# An antibody on the helical face of a transcriptional regulator

The surface this antibody Fv covers is a largely helical stretch near the N-terminus of a transcriptional regulator. It mixes arginines and glutamates with small polar residues and hydrophobic patches, and a few side chains from later in the sequence border it.

The target: MEKSIARNISEARRIETWLHSQITEMGTTNVAKVAGVNKSTVSRWREKLVPNMSLLLAILLANREAGKGDMEA

The starting antibody: VH: EVQLVQSGAEVKKPGESLRISCKGSGYTFTKSTIEWVRQMPGKGLEWMGDIYLKLSVSNYSPSFQGHVTISADKSISTAYLQWSSLKASDTAMYYCARYDPKSPNYRQYWGQGTLVTVSS VL: DIVMTQTPLSLPVTPGEPASISCKSSQSVKSLLGIKKDLTWYLQKPGQSPQLLIYWVSKRLSGVPDRFSGSGSGTDFTLKISRVEAEDVGVYYCQNYLNGIYTFGQGTKLEIK

This is the structural model for those sequences.
């Protein structure tokens, strides 16, 4: 159980790093333009939405792997 | 600007306890992960584990699970690597390193190393 | 659970000549995102802490010279140095990741000959 939590957090941080890199590569201005929001909204996403979504995704993928085959994050 | 400063060299005997430290400065300590890496004399690098500082959750290599404890004191921006009973095979250089997924800088910063010598 | 195997373990090189280091993982790493290969290269110069060179197989860290390049996929990865310089001496390590566990290769000692 505790080992599972630590592994999920590790996977979440990897997903988070990838998402931050993709936003940086596209550019916050372009992300904001496509999304129809201000640049400040994209910055808030990087602080809250991205970390939280990465954790949720890591948990859901780990649960799916437990019921099926292995999936890599 | 970002710095990780480790505690000084240690000379110990088998069976003794030890805690070594890694103090971070120049960044927001709690938004990162501190990793510990062992290098035995004349050998390669071995990942021991890490601690996600926001939640104080430690993750261990199977080779080190149950043999060391990784912890932190956020109030003084310091991570720890700890043994309750040292063995001669714990003789090594120990490095800490920082990983911050949110930084536009993908560099991994390293401490200077702490030499631990365990001998009778 | 991953074993990372580097070849060669010792690599004497004449300055100005190319060098190539192989790193093989015992398992192919898969993910739902599918496109991300999490292989990292480090250099440890004599008497120094390790330093990051390349992450995600082929991305150079800022400040790393472009004579360094990484490539590979699946289980087979390569670090190349197009023209070795005296400052490149040291031990090179690959590192892979699977399910929360990082694993280093044994290291490749690059020396000037």
């Amino acid at each position: 159980m505790e080992k599972s939590i630590a592994r999920n957090i590790s996977e979440a941080r990897r997903i988070e790093t990838w998402l931050h890199s993709q936003i940086t590569e596209m550019g916050t201005t372009n992300v904001a333009k496509v999304a129809g929001v201000n640049k400040s909204t994209v910055s808030r996403w990087r602080e809250k939405l991205v970390p939280n979504m990465s954790l949720l995704l890591a948990i859901l993928l780990a649960n799916r792997e437990a019921g099926k085959g292995d999936m890599e994050a | 600007e970002v710095q990780l400063v480790q505690s000084g060299a240690e000379v110990k005997k088998p069976g003794e306890s030890l805690r070594i430290s890694c103090k971070g400065s120049g960044y927001t300590f709690t938004k990162s992960t501190i990793e510990w890496v062992r290098q035995m004399p004349g050998k390669g690098l071995e990942w021991m584990g890490d601690i996600y500082l926001k939640l104080s959750v430690s993750n261990y290599s199977p080779s080190f699970q149950g043999h060391v404890t990784i912890s932190a004191d956020k109030s003084i921006s310091t991570a720890y690597l700890q043994w309750s009973s040292l063995k001669a095979s714990d003789t090594a250089m120990y490095y800490c390193a920082r990983y911050d997924p949110k930084s536009p800088n993908y560099r991994q910063y390293w401490g200077q190393g702490t030499l631990v010598t365990v001998s009778s | 659970d991953i074993v990372m195997t580097q070849t060669p373990l010792s690599l004497p090189v004449t300055p100005g000549e190319p060098a190539s280091i192989s790193c093989k993982s015992s398992q192919s790493v898969k993910s739902l995102l599918g496109i991300k290969k999490d292989l990292t290269w480090y250099l440890q110069k004599p008497g120094q802490s390790p330093q990051l060179l390349i992450y995600w197989v082929s991305k150079r860290l800022s400040g790393v010279p472009d004579r360094f390049s990484g490539s590979g996929s699946g289980t087979d990865f390569t670090l190349k140095i197009s023209r070795v310089e005296a400052e490149d001496v040291g031990v090179y390590y690959c590192q892979n990741y699977l399910n929360g566990i990082y694993t280093f290769g044994q290291g490749t000692k690059l020396e000037i000959k």

Numbering runs sequentially along each chain and follows no antibody scheme. The structures, and every verdict on whether binding rises, falls or holds, are computed rather than measured.

At the start, the heavy chain meets the target's Ala6, Arg7, Ile9, Arg13 and Thr17. The light chain reaches Ser10, Glu11 and Trp18, and light Asp38 forms a salt bridge with the target's Arg14. Each trial mutates the best design so far, called the reference, and is compared with it.

## Light CDR3 and the start of the helix

The first trial is heavy Ser58Val + light Ile101Val, and the predicted outcome is essentially no change in affinity. Heavy position 58 only grazes the target's Ala6 with either side chain. Light Ile101 rests against the target's Arg7, while the shorter valine makes no steady contact here. The starting design remains the reference.

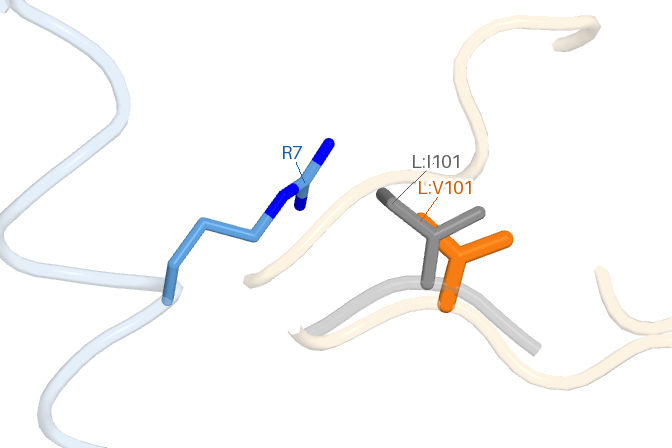
Light Ile101Val beside the target's Arg7, with the old side chain in gray, the new one in orange and the target in blue. In every panel, a dashed line is a polar contact in that particular model; the text counts only contacts that most of the models share.

Light Tyr97Phe + Ile101Val strengthens predicted binding and becomes the reference. Without its hydroxyl, the ring at light 97 gives up hydrogen bonds to the target's Ser10 and Glu11 and lies against both, still touching Arg14. Val101 now reaches Arg7, and heavy Tyr99 and light Trp56 gain contacts with Arg14. Since the valine also appears in the neutral trial, phenylalanine is the likelier contributor, perhaps by letting the interface settle around Arg14.

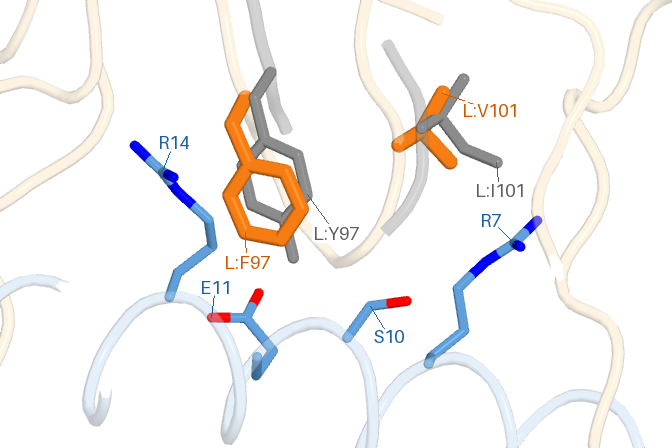
Light Tyr97Phe + Ile101Val with the target's Arg7, Ser10, Glu11 and Arg14.

## Heavy CDR2 and the rings around Arg14

Heavy Asn59Phe + light Trp56Asp greatly weakens modelled binding, and no reliable bound structure emerges. In the reference, Asn59 hydrogen-bonds to the target's Arg7 and Ser10, while Trp56 covers Arg14, Thr17 and Trp18. Phenylalanine cannot make those bonds and aspartate lacks that broad surface, so either could be responsible.

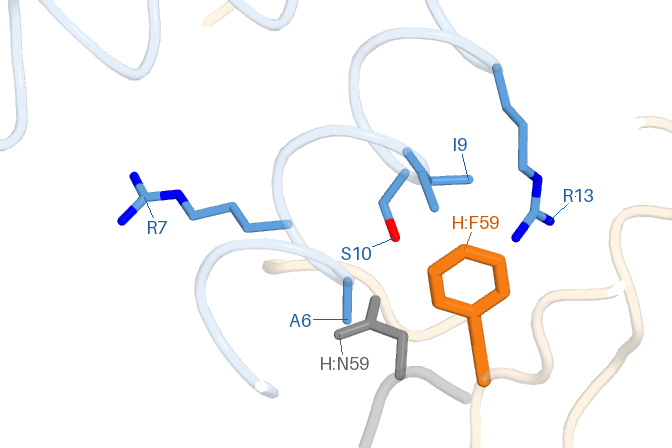
Heavy Asn59Phe with the target's Ala6, Arg7 and Ser10.

The calculations for heavy Asn59His + light Tyr102Arg suggest far poorer binding. Histidine stays against the target's Ala6 and Arg7 but loses asparagine's hydrogen bonds, and the backbone bond from heavy Tyr60 to Arg7 goes too. Light Tyr102 leans on the target's Arg14, whereas arginine finds no steady partner, possibly because like charges repel. Heavy Tyr99 also loses its bonds to Arg13 and Arg14.

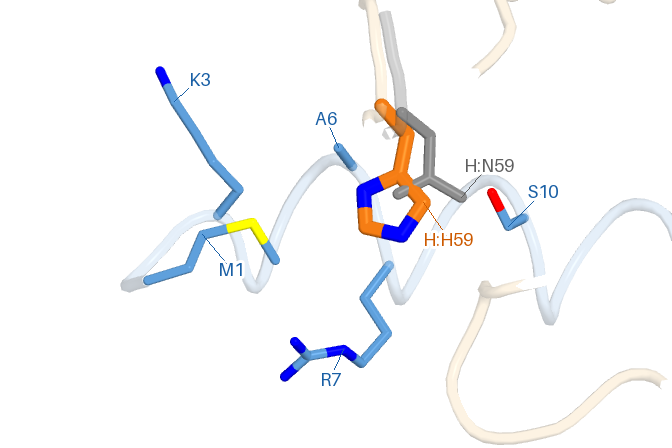
Heavy Asn59His with the target's Ala6, Arg7 and Ser10.

In the heavy Tyr99Leu + light Leu32Trp + light Asp38Phe variant, the predicted hold on the target is far weaker, with no dependable pose. The reference's Tyr99 hydrogen-bonds to the target's Arg14, Thr17 and the backbone of Arg13, and Asp38 pairs with Arg14. Their greasy replacements probably leave that polar cluster unsatisfied. Tryptophan also adds bulk where Leu32 meets the target's Leu61.

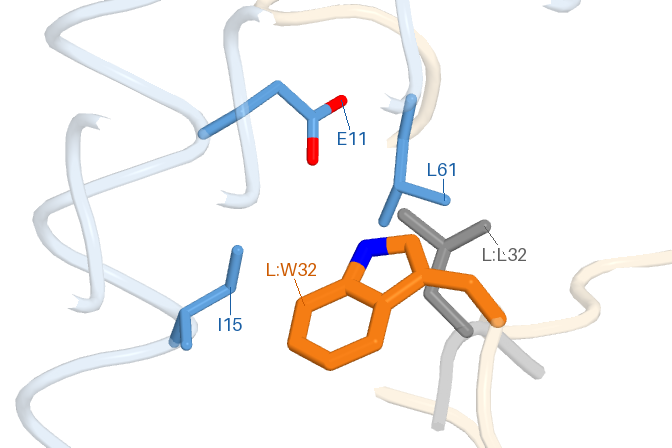
Light Leu32Trp with the target's Glu11, Ile15 and Leu61.

For heavy Tyr52Trp + light Leu33Thr + light Tyr102Lys, the predicted outcome is a large loss of affinity, again without a trustworthy structure. Tyr52 normally sits against the target's Ile9 and Arg13, where tryptophan may not fit, and lysine replaces the ring beside Arg14 with a positive charge. Leu33 only skims the target's Leu57 in the reference. The effects cannot be separated.

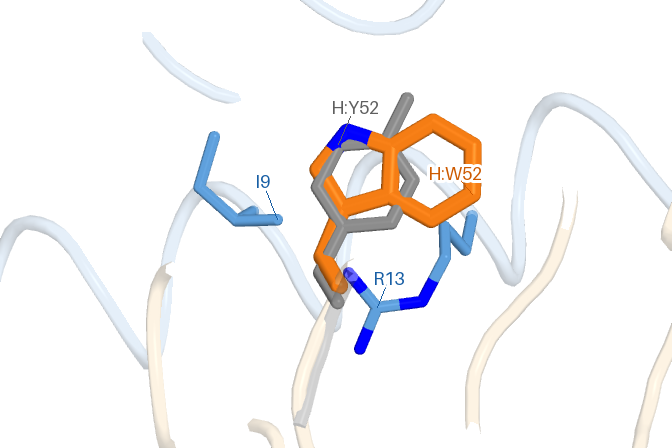
Heavy Tyr52Trp with the target's Ile9 and Arg13.

Heavy Val57Leu + light Tyr102Asp sharply weakens predicted binding. Leucine keeps valine's contacts with the target's Ala6 and Ile9, and aspartate forms a salt bridge with Arg14. However, Arg14 loses its hydrogen bond from heavy Tyr99 and its contact with light Trp56. Both positive and negative replacements for Tyr102 have now fared poorly, which suggests the ring itself matters, though it is never changed alone.

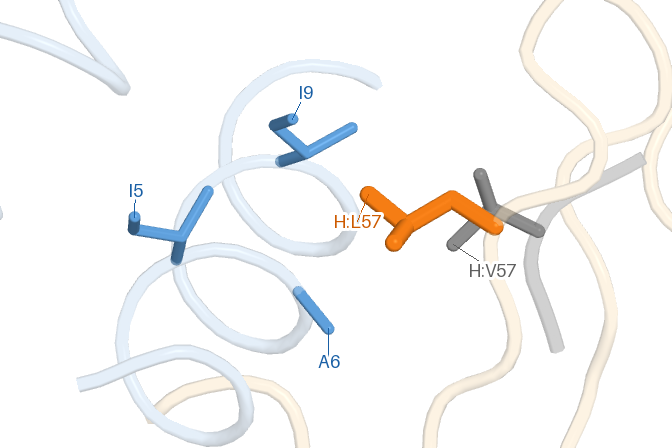
Heavy Val57Leu with the target's Ala6 and Ile9.

## The CDR3 loops and the Ile9 patch

Heavy Tyr99Glu + light Gly100Gln lowers modelled binding. Glutamate makes salt bridges with the target's Arg13 and Arg14 but gives up tyrosine's packing and its bond to Thr17. Glutamine reaches the target's Arg7, Asn8 and Glu11, yet the backbone bonds from light 99 and 100 to Glu11 vanish. The new polar contacts apparently do not repay those losses.

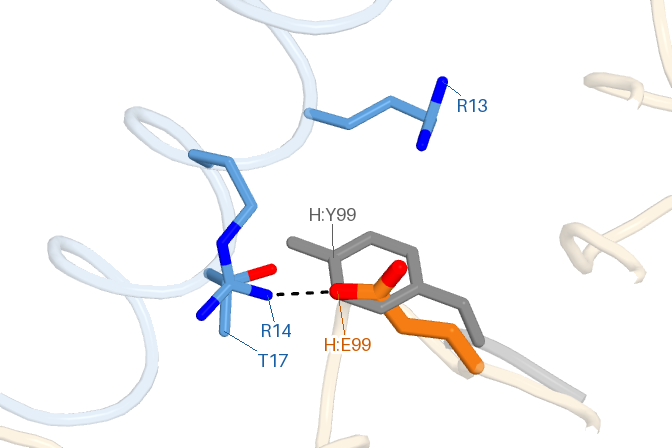
Heavy Tyr99Glu with the target's Arg13, Arg14 and Thr17.

Modelling heavy Leu55Phe + Asp100Asn suggests much poorer binding and yields no credible pose. In the reference, Leu55 merely brushes the target's Ile9 and Asp100 has no steady target contact, so the contacts do not explain the drop. Crowding or a change in loop shape is possible.

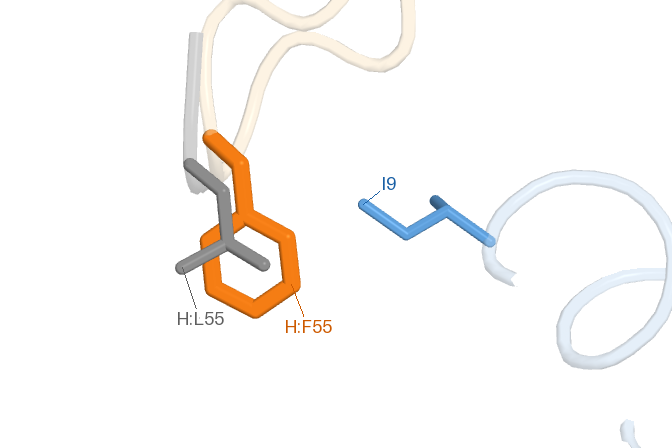
Heavy Leu55Phe with the target's Ile9.

## Light CDR1 and the Trp18 patch

With light Leu32Lys + Lys36Tyr, the computed hold on the target is stronger, and this variant becomes the reference. Position 32 moves from the target's Leu61 to Glu11, where a positive side chain is plausible company, although no salt bridge appears. Lys36 has no steady partner, but tyrosine lies against the target's Trp18 and hydrogen-bonds to the backbone of Arg14. Light Leu33 also gains the target's Ile15, while light Trp56 slips off Arg14.

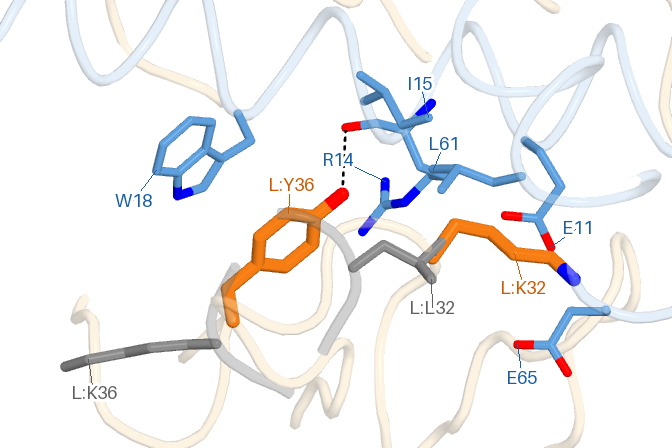
Light Leu32Lys + Lys36Tyr with the target's Glu11, Arg14, Trp18 and Leu61.

Heavy Leu55Tyr + light Tyr36Lys + light Val101Ile brings a large predicted loss of affinity. Heavy 55 and light 101 keep their contacts with the target's Ile9 and Arg7, respectively. Lysine at 36, however, hardly reaches Arg14 or Trp18, and light Leu33 shifts from Ile15 to Leu61. This supports a role for Tyr36, though an aromatic at heavy 55 again accompanies a steep drop.

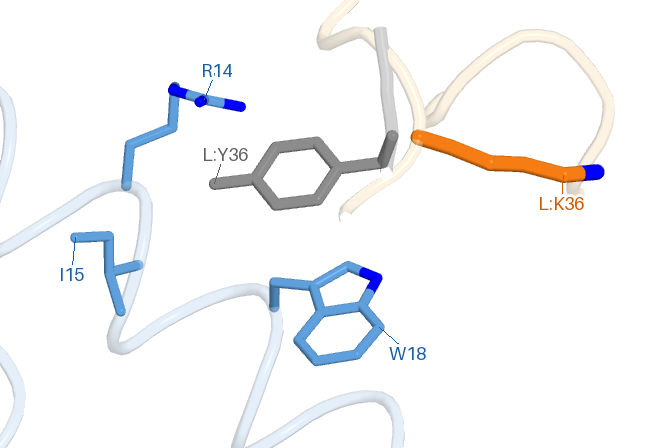
Light Tyr36Lys with the target's Arg14, Ile15 and Trp18.

## Heavy CDR3 and its neighbours

Heavy Pro101Asn + light Ile35Thr + light Phe97Leu weakens predicted binding. Proline rests on the target's Glu16, and asparagine adds contact with Arg13 and hydrogen bonds to Glu16 and Thr17. Threonine keeps isoleucine's contact with Trp18. Leucine retains Arg14 but loses Ser10 and Glu11, and light Lys32 also leaves Glu11. Poorer packing there, or the loss of proline's rigidity, may outweigh the new bonds.

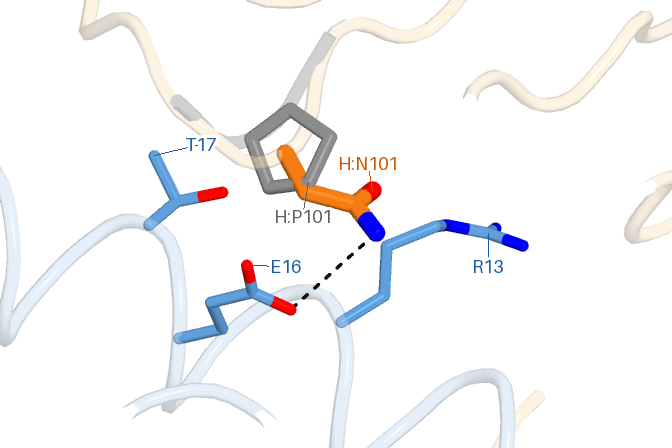
Heavy Pro101Asn with the target's Arg13, Glu16 and Thr17.

Heavy Pro101Leu + light Lys32Leu + light Gly100Asn greatly reduces modelled binding and leaves the pose uncertain. In the reference, Pro101 touches the target's Glu16, while Lys32 and the Gly100 backbone meet Glu11. Leucine at 32 is tolerated in earlier references, so suspicion falls more on replacing proline and glycine, which often set a loop's shape.

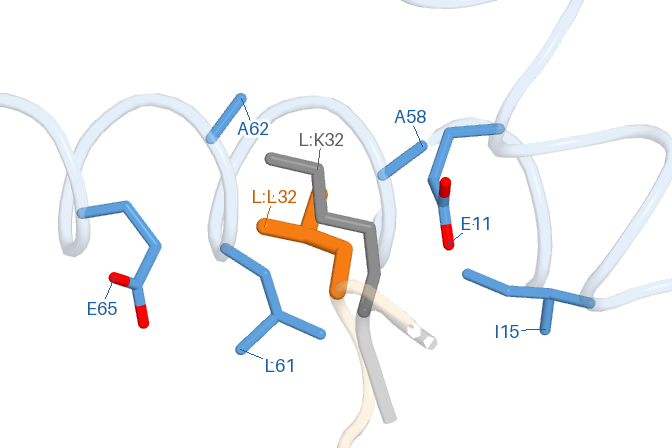
Light Lys32Leu with the target's Glu11, Ile15 and Leu61.

The calculations for heavy Asn59Phe + Tyr99Asp point to far poorer binding. Phenylalanine touches the target's Ala6 and Arg7, but the hydrogen bonds to Arg7 and Ser10 are gone, along with the one from heavy Tyr60. Aspartate only grazes Arg13, Arg14 and Thr17, probably being too short to fill tyrosine's place.

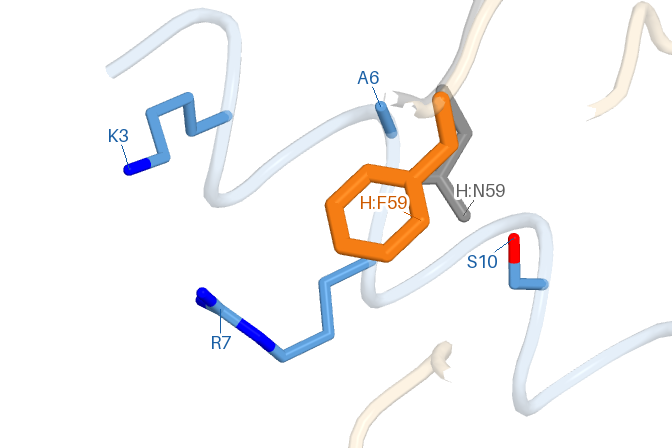
Heavy Asn59Phe with the target's Ala6, Arg7 and Ser10.

In the heavy Ser103Tyr + light Lys59Arg + light Leu98Gln variant, the predicted hold is stronger, making it the reference. Tyrosine just reaches the target's Thr17, where serine has no steady contact. Arginine trades lysine's salt bridge with Glu25 for glancing contact with Ser21 and Glu25, and position 98 skims Glu11 as before. These contacts do not explain the gain.

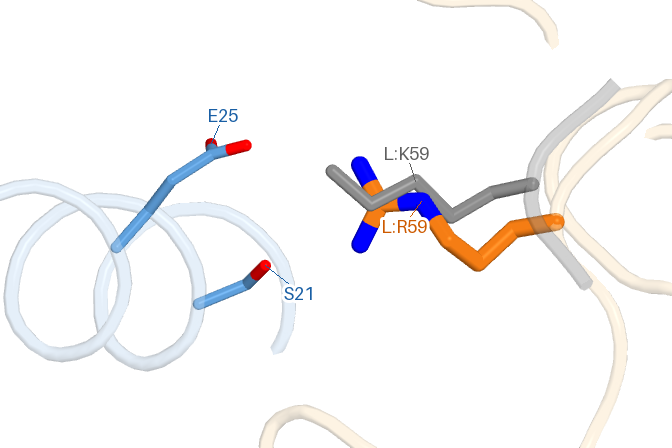
Light Lys59Arg with the target's Ser21 and Glu25.

## What the target wants

That variant is the best overall. It carries heavy Ser103Tyr and light Leu32Lys + Lys36Tyr + Lys59Arg + Tyr97Phe + Leu98Gln + Ile101Val. It is predicted to bind far better than the start, with moderate confidence in the modelled interface.

The final antibody: VH: EVQLVQSGAEVKKPGESLRISCKGSGYTFTKSTIEWVRQMPGKGLEWMGDIYLKLSVSNYSPSFQGHVTISADKSISTAYLQWSSLKASDTAMYYCARYDPKYPNYRQYWGQGTLVTVSS VL: DIVMTQTPLSLPVTPGEPASISCKSSQSVKSKLGIYKDLTWYLQKPGQSPQLLIYWVSRRLSGVPDRFSGSGSGTDFTLKISRVEAEDVGVYYCQNFQNGVYTFGQGTKLEIK

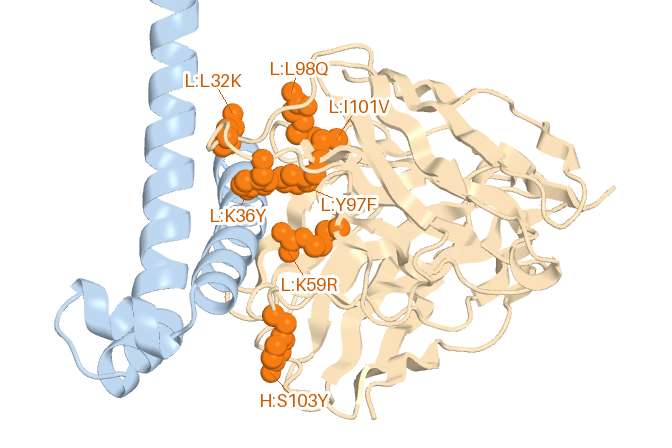
The whole final complex, with the target in pale blue, the antibody in pale orange and side chains that differ from the start as orange spheres.

The predictions favor surrounding the target's Arg14 with aromatic rings, namely heavy Tyr99 and Tyr106 and light Phe97 and Tyr102, alongside the salt bridge from light Asp38. Near the target's Arg7 and Ser10 they favor the compact, hydrogen-bonding heavy Asn59. The Ile15 and Trp18 patch suits hydrophobic and aromatic partners, supplied by light Leu33, Ile35, Tyr36 and Trp56. The target's Glu11 takes backbone hydrogen bonds from light Asn99 and Gly100, with light Lys32 alongside.

The predictions disfavor swapping heavy Tyr99 or light Tyr102 for charged residues, even when a salt bridge results. They also discourage enlarging heavy 52, 55 or 57 around the target's Ile9, and replacing heavy Pro101 or light Gly100. Because every trial combines mutations, each of these preferences remains an inference.